Mutations in a minibinder against a Paenibacillus C1q domain-containing protein

The target was a C1q domain-containing protein from Paenibacillus. Its site was a stretch of strands, partly hydrophobic, bordered by loops rich in charged residues.

Target sequence: MSIRKVKKGTCRPRSFKSAFKAVSAKNQSIGRPEFGVTVKYGKVIFDAANEYNPVTSSFMPKHDGVYSLFGSILYRRGSQEPDEVQLLLTVNDIVVFAGSKVIHSDREIIAAAAVKRLRKGDKVKLSASSHVSGGFILKGGSTRFKGKRIR

Starting binder, 71 residues: MTERDREILRKGFAFLARNTREYARQLRSGKTSPEDVAMTGNAIAALARFFLRFAERVERRDRRERRRRGQ

Predicted starting complex, target first:
């Protein structure tokens, strides 16, 4: 008897799990026009494989694989002047997704997401850019960074 | 333009150059799909918009300074 012919859709064992989620622990001023400020997600909600570093706010997978990655910021504008805010999802400082939004409200969410093949030791993080002074990335659950290995 | 403005632009252009160099390397590897090209195009466009918005801000600042000096 071939066990493989009888058992379709066998689930992968849960012996390895790569998943993390972090949120912002404190408001982060952009303050002035700046290119590529690293977004700080300092409060770890969970990190199943110890792959997330809250000091650098970066994710470094321990295994090659395909990863689902998501980041967002809750942005408070510093003035009524129109502002285009960018949220860049990077792998080893190379942009793999750029989210952007022209800010029309006092507070808006900007997000970036990708499904990406990563190698062990790749460094994944989010950076924000604004050309207008006085904006803030607000702390809390709407400023979050999460991911998991899906293959 | 101020020296601070030049530093911001220098950082931005260096980042763009690093990204475009890596994108070209990926293309030469022969494993680039049309979706990959579209994603890199969107990333480049976002970086370029930063420079345009920055230039607009500097020009507005320069106009305000001229008006204060007795225009």
């Amino acid at each position: 008897m071939s066990i493989r012919k009888v058992k379709k859709g066998t689930c992968r064992p849960r012996s390895f799990k790569s998943a993390f989620k972090a949120v912002s622990a404190k408001n982060q001023s952009i303050g002035r026009p700046e290119f590529g400020v690293t977004v700080k997600y300092g409060k770890v909600i969970f990190d199943a494989a110890n792959e997330y570093n809250p000091v650098t706010s970066s994710f470094m997978p321990k295994h090659d694989g395909v990863y689902s990655l998501f980041g967002s910021i809750l942005y408070r504008r510093g003035s009524q002047e129109p502002d285009e805010v960018q949220l860049l999802l990077t792998v080893n400082d190379i942009v793999v997704f750029a989210g952007s939004k022209v800010i029309h409200s006092d507070r808006e969410i900007i997000a970036a997401a990708a499904v990406k093949r990563l190698r062990k030791g790749d460094k994944v993080k989010l950076s924000a850019s604004s050309h207008v002074s006085g904006g803030f990335i607000l702390k809390g659950g709407s400023t979050r960074f999460k991911g998991k290995r899906i293959r | 333009m101020t020296e601070r403005d030049r530093e911001i632009l220098r950082k931005g252009f260096a980042f763009l150059a690093r990204n475009t160099r890596e994108y070209a390397r990926q293309l030469r590897s022969g494993k680039t799909s049309p979706e990959d090209v579209a994603m890199t195009g969107n990333a480049i466009a976002a970086l370029a918009r930063f420079f345009l918005r920055f230039a607009e801000r500097v020009e507005r600042r320069d106009r305000r300074e001229r008006r204060r000096r007795g225009q």

The target's strands presented Q86, L88, I94, V95 and S129, and its loops R32 to F35, E81 and H131. The binder met them with helices 1 and 2. Each design was compared with the reference, the best design so far, initially the starting binder. All structures and binding effects were computed rather than measured, and may be mistaken.

1. R4A in helix 1 was paired with F50Y in helix 2. R4 had lain against the like-charged target R32, and F50 against target E34, F35 and S129. Predicted binding was unchanged, and neither mutation was kept. A4 had no stable contact, while Y50 met target F35, S129 and H131, suggesting that either aromatic ring could serve in this pose.

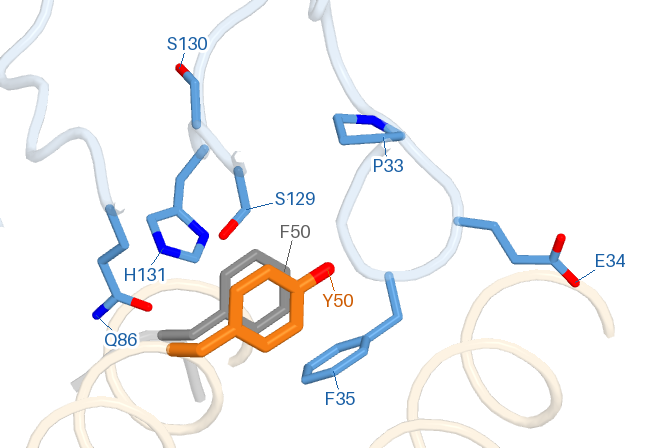
F50Y with the old side chain in gray, the new one in orange and target residues, including F35, S129 and H131, in blue. The close-ups each come from a single predicted structure, whose polar contacts are dashed; the text counts only contacts that most of the models share.

2. R4E reversed the binder's charge beside target R32. The design ranked about the same, so the reference stood. E4 found no lasting partner, although binder N42 gained contact with target F97. An opposite charge was evidently not enough to form a salt bridge here.

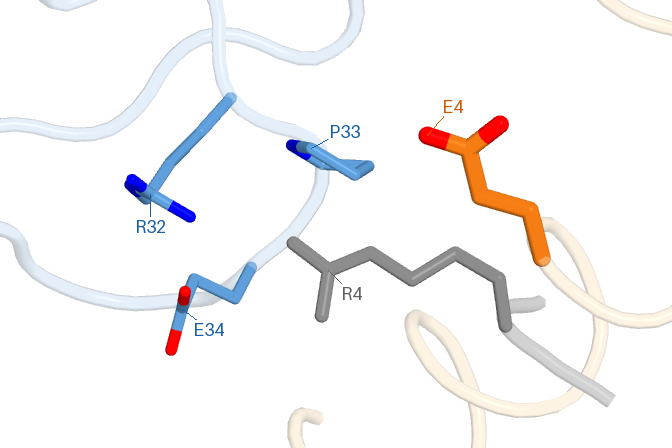
R4E beside target R32, P33 and E34.

3. R4K placed a different positive side chain where arginine had touched target R32. Computed binding held level, and the mutation was dropped. K4 only grazed R32, so the binder seemed to depend little on this contact.

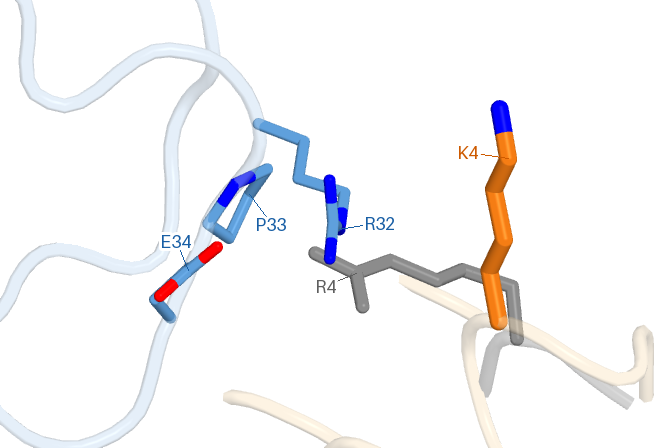
R4K near the target loop of R32, P33 and E34.

4. N19D and Y23F changed two helix 1 residues that each rested on target I94 and hydrogen-bonded to the backbone of V95. Predicted binding was greatly reduced, and both were discarded. The binder could not be placed reliably. Neither aspartate nor phenylalanine normally donates a side-chain hydrogen bond, a plausible cause, though their effects could not be separated.

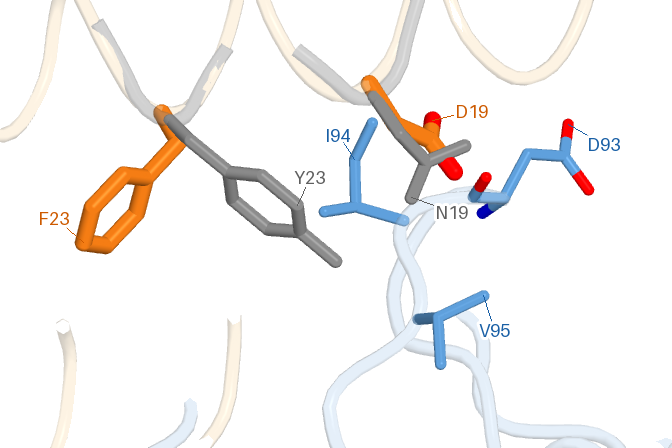
N19D and Y23F laid onto the earlier design's pose, with target D93, I94 and V95.

5. A46Y enlarged a helix 2 residue whose backbone hydrogen-bonded to target Q86. The design ranked worse and was set aside. Y46 kept that bond and reached target A98 and G99, but binder R60 lost its salt bridge to target E81. The bulky ring may have altered how the helix sat on the strands.

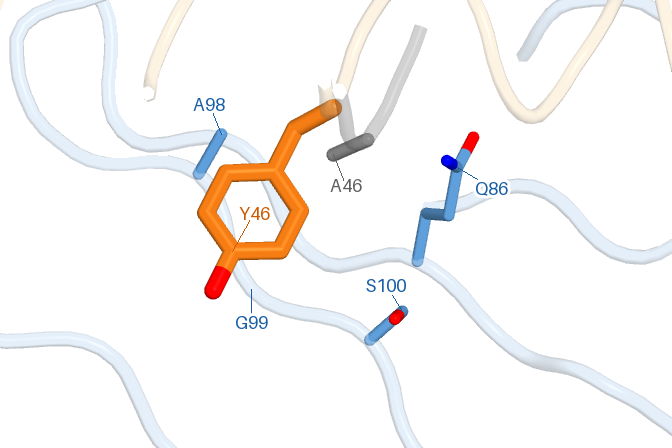
A46Y with target Q86, A98, G99 and S100.

6. I8F introduced an aromatic ring in helix 1, where isoleucine had only brushed target P33. Computed binding went up, and this design became the reference. F8 lay against target R32, E34, F35 and S129, probably filling space that isoleucine could not reach. Elsewhere, binder D36 gained a salt bridge to target K116, while binder R49 lost one to target E84.

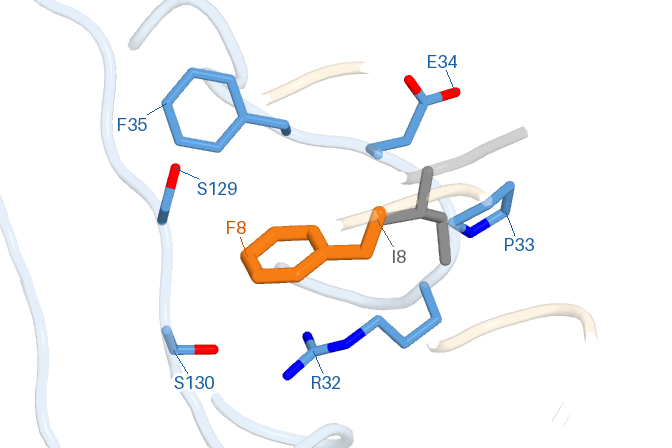
I8F among target R32, P33, E34, F35 and S129.

7. A46G and R53L were combined in helix 2. The A46 backbone had bonded to target Q86, and R53 had formed a salt bridge with target E84. Predicted binding was reduced, so neither was retained. G46 preserved the backbone bond, whereas L53 touched E84 without pairing with its charge. The missing salt bridge, glycine's tendency to loosen helices, or both could have been responsible.

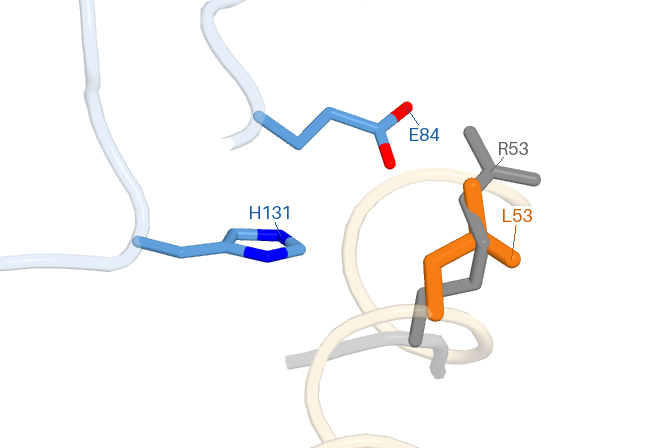
R53L beside target E84 and H131.

8. I44M altered a helix 2 residue with no persistent target contact. The ranking was essentially unchanged, as was the reference. M44 made only glancing contact with target V95, and probably lay too far toward the edge of the interface to matter.

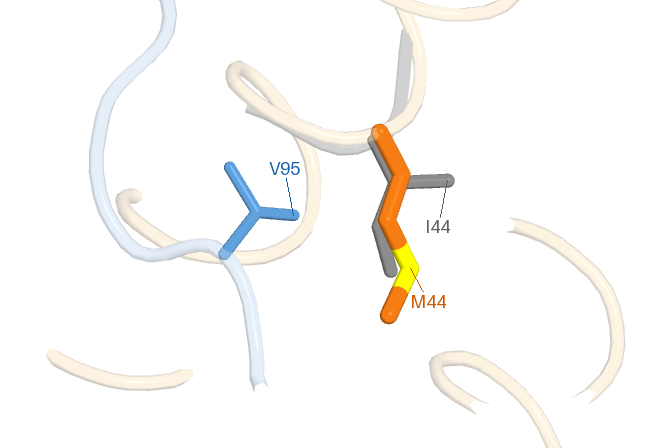
I44M near target V95.

9. G12A and N19A were made in helix 1. G12 had skimmed target F35, while N19 had touched target I94 and bonded to the V95 backbone. Computed binding went down, and the pair was dropped. A12 settled against F35, but A19 lost the hydrogen bond and scarcely reached target D93 and I94. That loss was a likely cause, although this design did not isolate it.

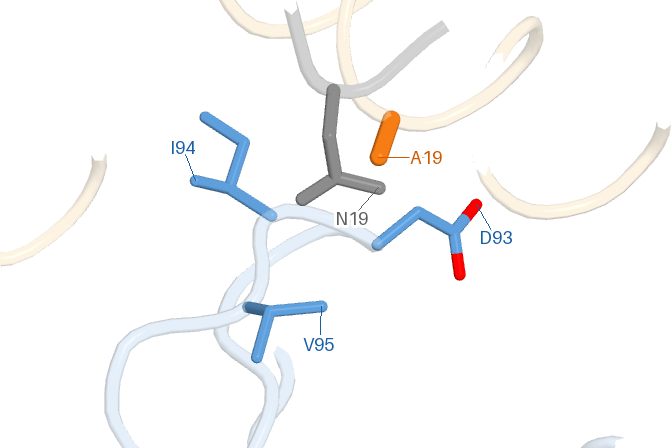
N19A with target D93, I94 and V95.

10. N19L replaced the amide bonded to the target V95 backbone with a hydrophobic side chain of similar size. It ranked worse than the reference and was not kept. L19 contacted target I94 and V95 without a hydrogen bond. Together with designs 4 and 9, this suggested that packing could not substitute for asparagine's bond to the strand.

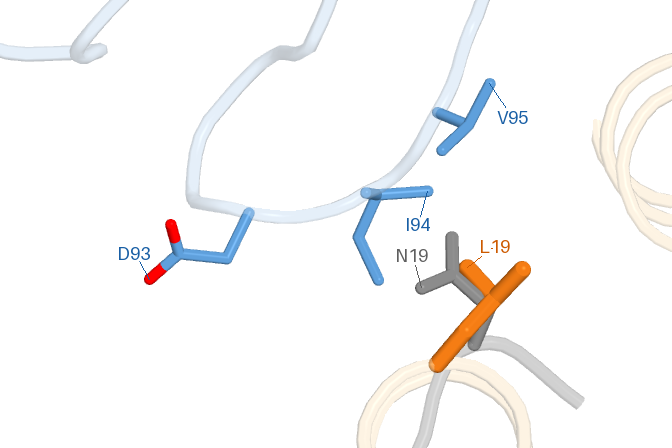
N19L beside target D93, I94 and V95.

11. F8R exchanged the ring lying on target R32, E34, F35 and S129 for a flexible, charged side chain. Computed binding fell sharply, and F8 stayed. R8 formed a salt bridge with E34 but gave up the ring's other contacts, and the binder shifted position. The charge pair apparently could not replace broad packing against this loop.

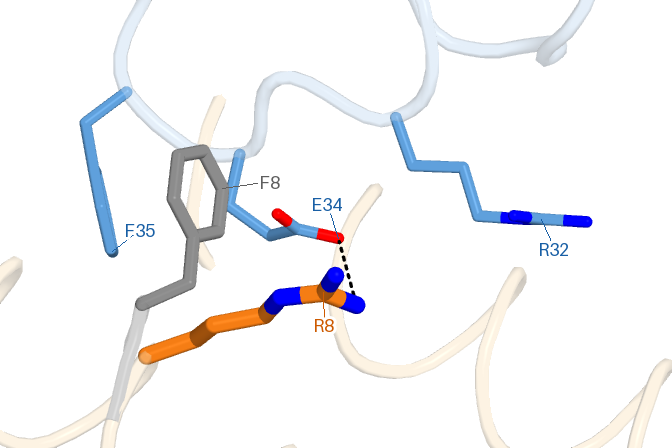
F8R with target R32, E34 and F35, the old binder laid onto the new pose.

12. F50S shortened a helix 2 residue that, in the reference, touched target E84, V85, Q86 and S129 to H131, with a backbone hydrogen bond to H131. Predicted binding was reduced, and the mutation was discarded. S50 touched target F35 and hydrogen-bonded to Q86, while binder R57 lost its bonds to target E81 and P82. The ring probably helped seat this end of the helix.

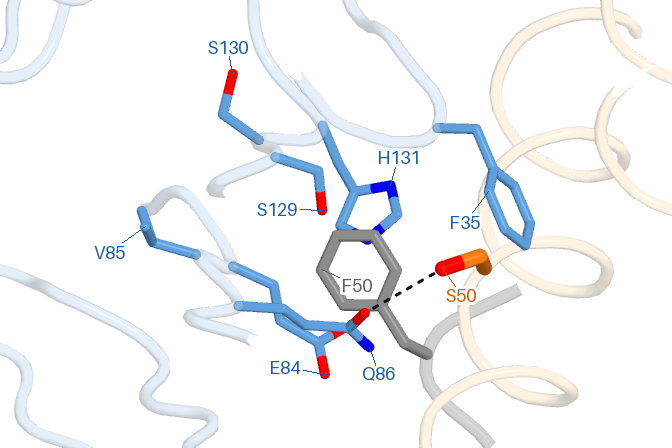
F50S among target F35, E84, Q86, S129 and H131.

13. R4A was combined with F51I in helix 2. R4 had leaned on target R32 and bonded to its backbone, and F51 had rested on target F35. The design ranked better and became the reference, carrying both mutations alongside I8F. A4 lightly touched target R32 and P33, I51 kept the F35 contact, and binder F50 now reached F35 too. The smaller isoleucine may have made room for its neighbour, but neither mutation was tested alone.

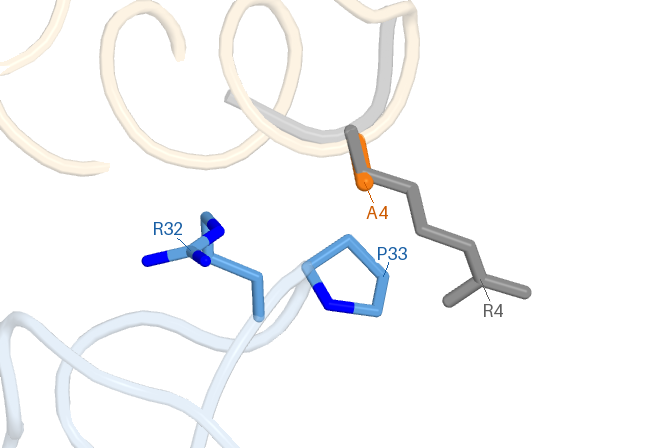
R4A beside target R32 and P33.

14. F50R put a charge in place of the ring that spanned target F35, E84 to Q86 and S129 to H131. The design ranked far worse, leaving the reference in place. R50 retained only F35, Q86 and H131, and the backbone bond to H131 was gone. As with serine, the likely cost was the loss of a broad aromatic surface, despite the acidic target residues nearby.

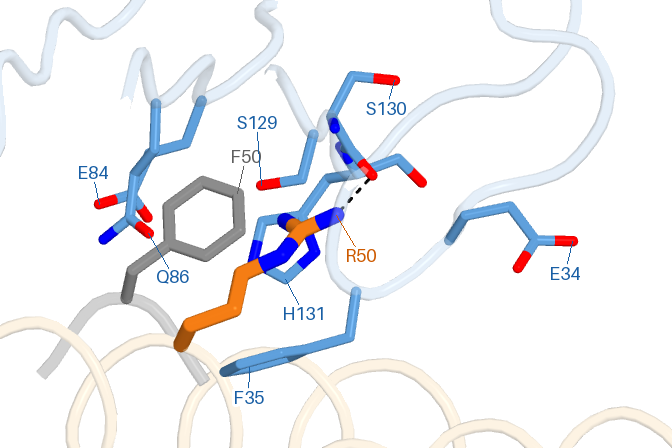
F50R with target F35, E84, Q86 and H131.

15. F15R swapped a helix 1 ring touching target F35 and L88 for arginine. Predicted binding improved, and the mutation was carried into the reference. R15 lay along target L88 and V95, and binder L47 gained contact with both, although binder A43 left target V96 and F97. No salt bridge appeared for R15, so the gain may have come from its long aliphatic stem and the repacking around it.

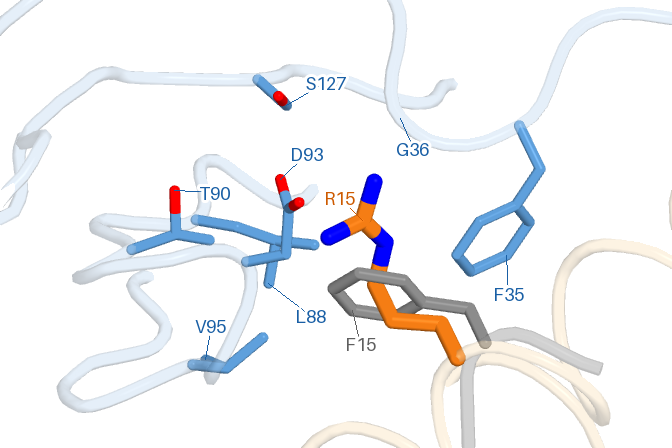
F15R among target F35, L88, D93 and V95.

16. F8V and R57Y changed both helices. F8 had covered target R32 to F35 and S129, while R57 had paired with target E81, bonded to the P82 backbone and touched H131. Computed binding dropped steeply, and neither was kept. V8 reached only target P33, and Y57 lay on target E81, H131 and V132 without the polar bonds. Either loss could have contributed.

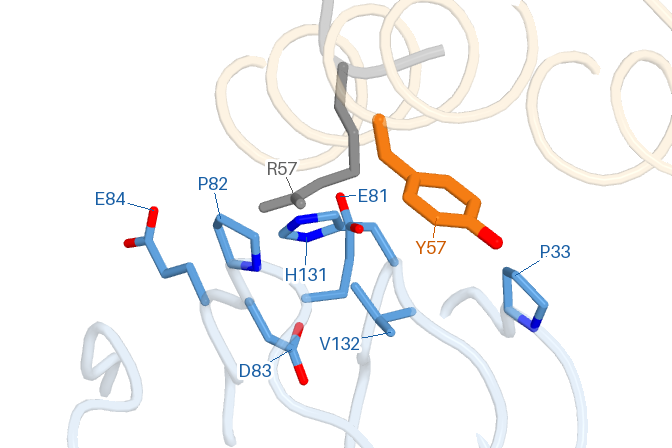
R57Y with target E81, P82, H131 and V132.

17. D5S and A46S placed serines where D5, in helix 1, had grazed target R32 and where the A46 backbone had bonded to target Q86. Predicted binding was unchanged, and the reference was retained. S5 had no regular partner and S46 kept the bond, so the small substitutions appeared to be tolerated.

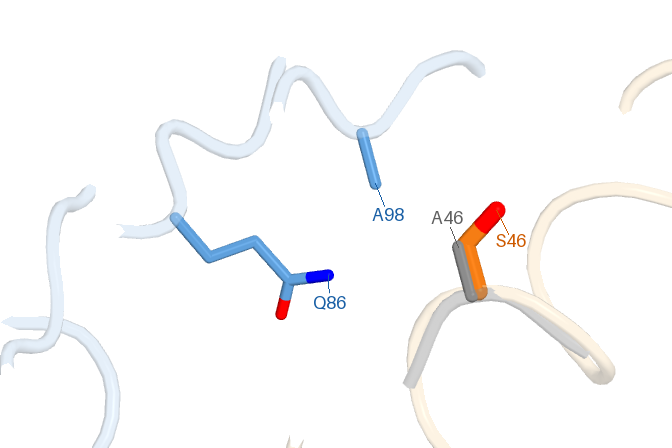
A46S beside target Q86 and A98.

The best overall was design 15, carrying R4A, I8F, F15R and F51I. It ranked far better than the starting binder, and its interface was predicted with confidence.

Final sequence: MTEADREFLRKGFARLARNTREYARQLRSGKTSPEDVAMTGNAIAALARFILRFAERVERRDRRERRRRGQ

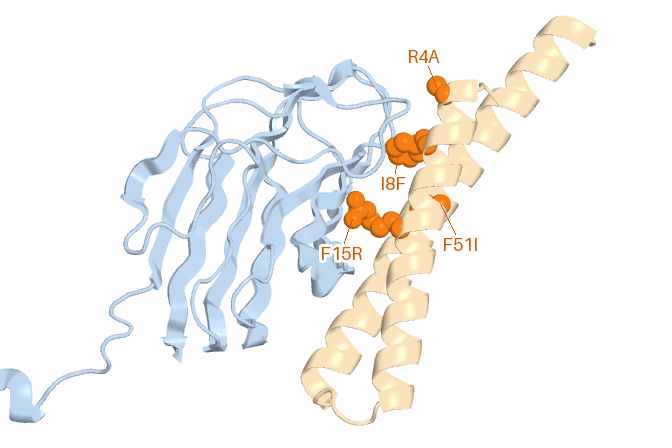
The final complex, with the target in pale blue, the binder in pale orange and side chains that differ from the start as orange spheres.

The predictions favored a binder anchored by two aromatic residues: F8 against the target's R32 to F35 loop, and F50 across target F35, E84 to Q86 and S129 to H131. Around target F35, L88 and V95, they favored the packing of binder R15, L47 and I51, the last tested only together with R4A. Binder position 19 did best as asparagine, bonded to the target V95 backbone, and position 46 as a small residue, alanine or serine. Complementary charges lined the modelled interface, with binder D36, R53 and R57 meeting target K116, E84 and E81, although none was mutated alone.

The predictions argued against arginine at either aromatic anchor, serine at binder position 50, a bulky ring at 46 and loss of the hydrogen bond at 19. Paired mutations that removed binder R53 or R57 also ranked worse, which favored keeping those arginines opposite the target's acidic edge.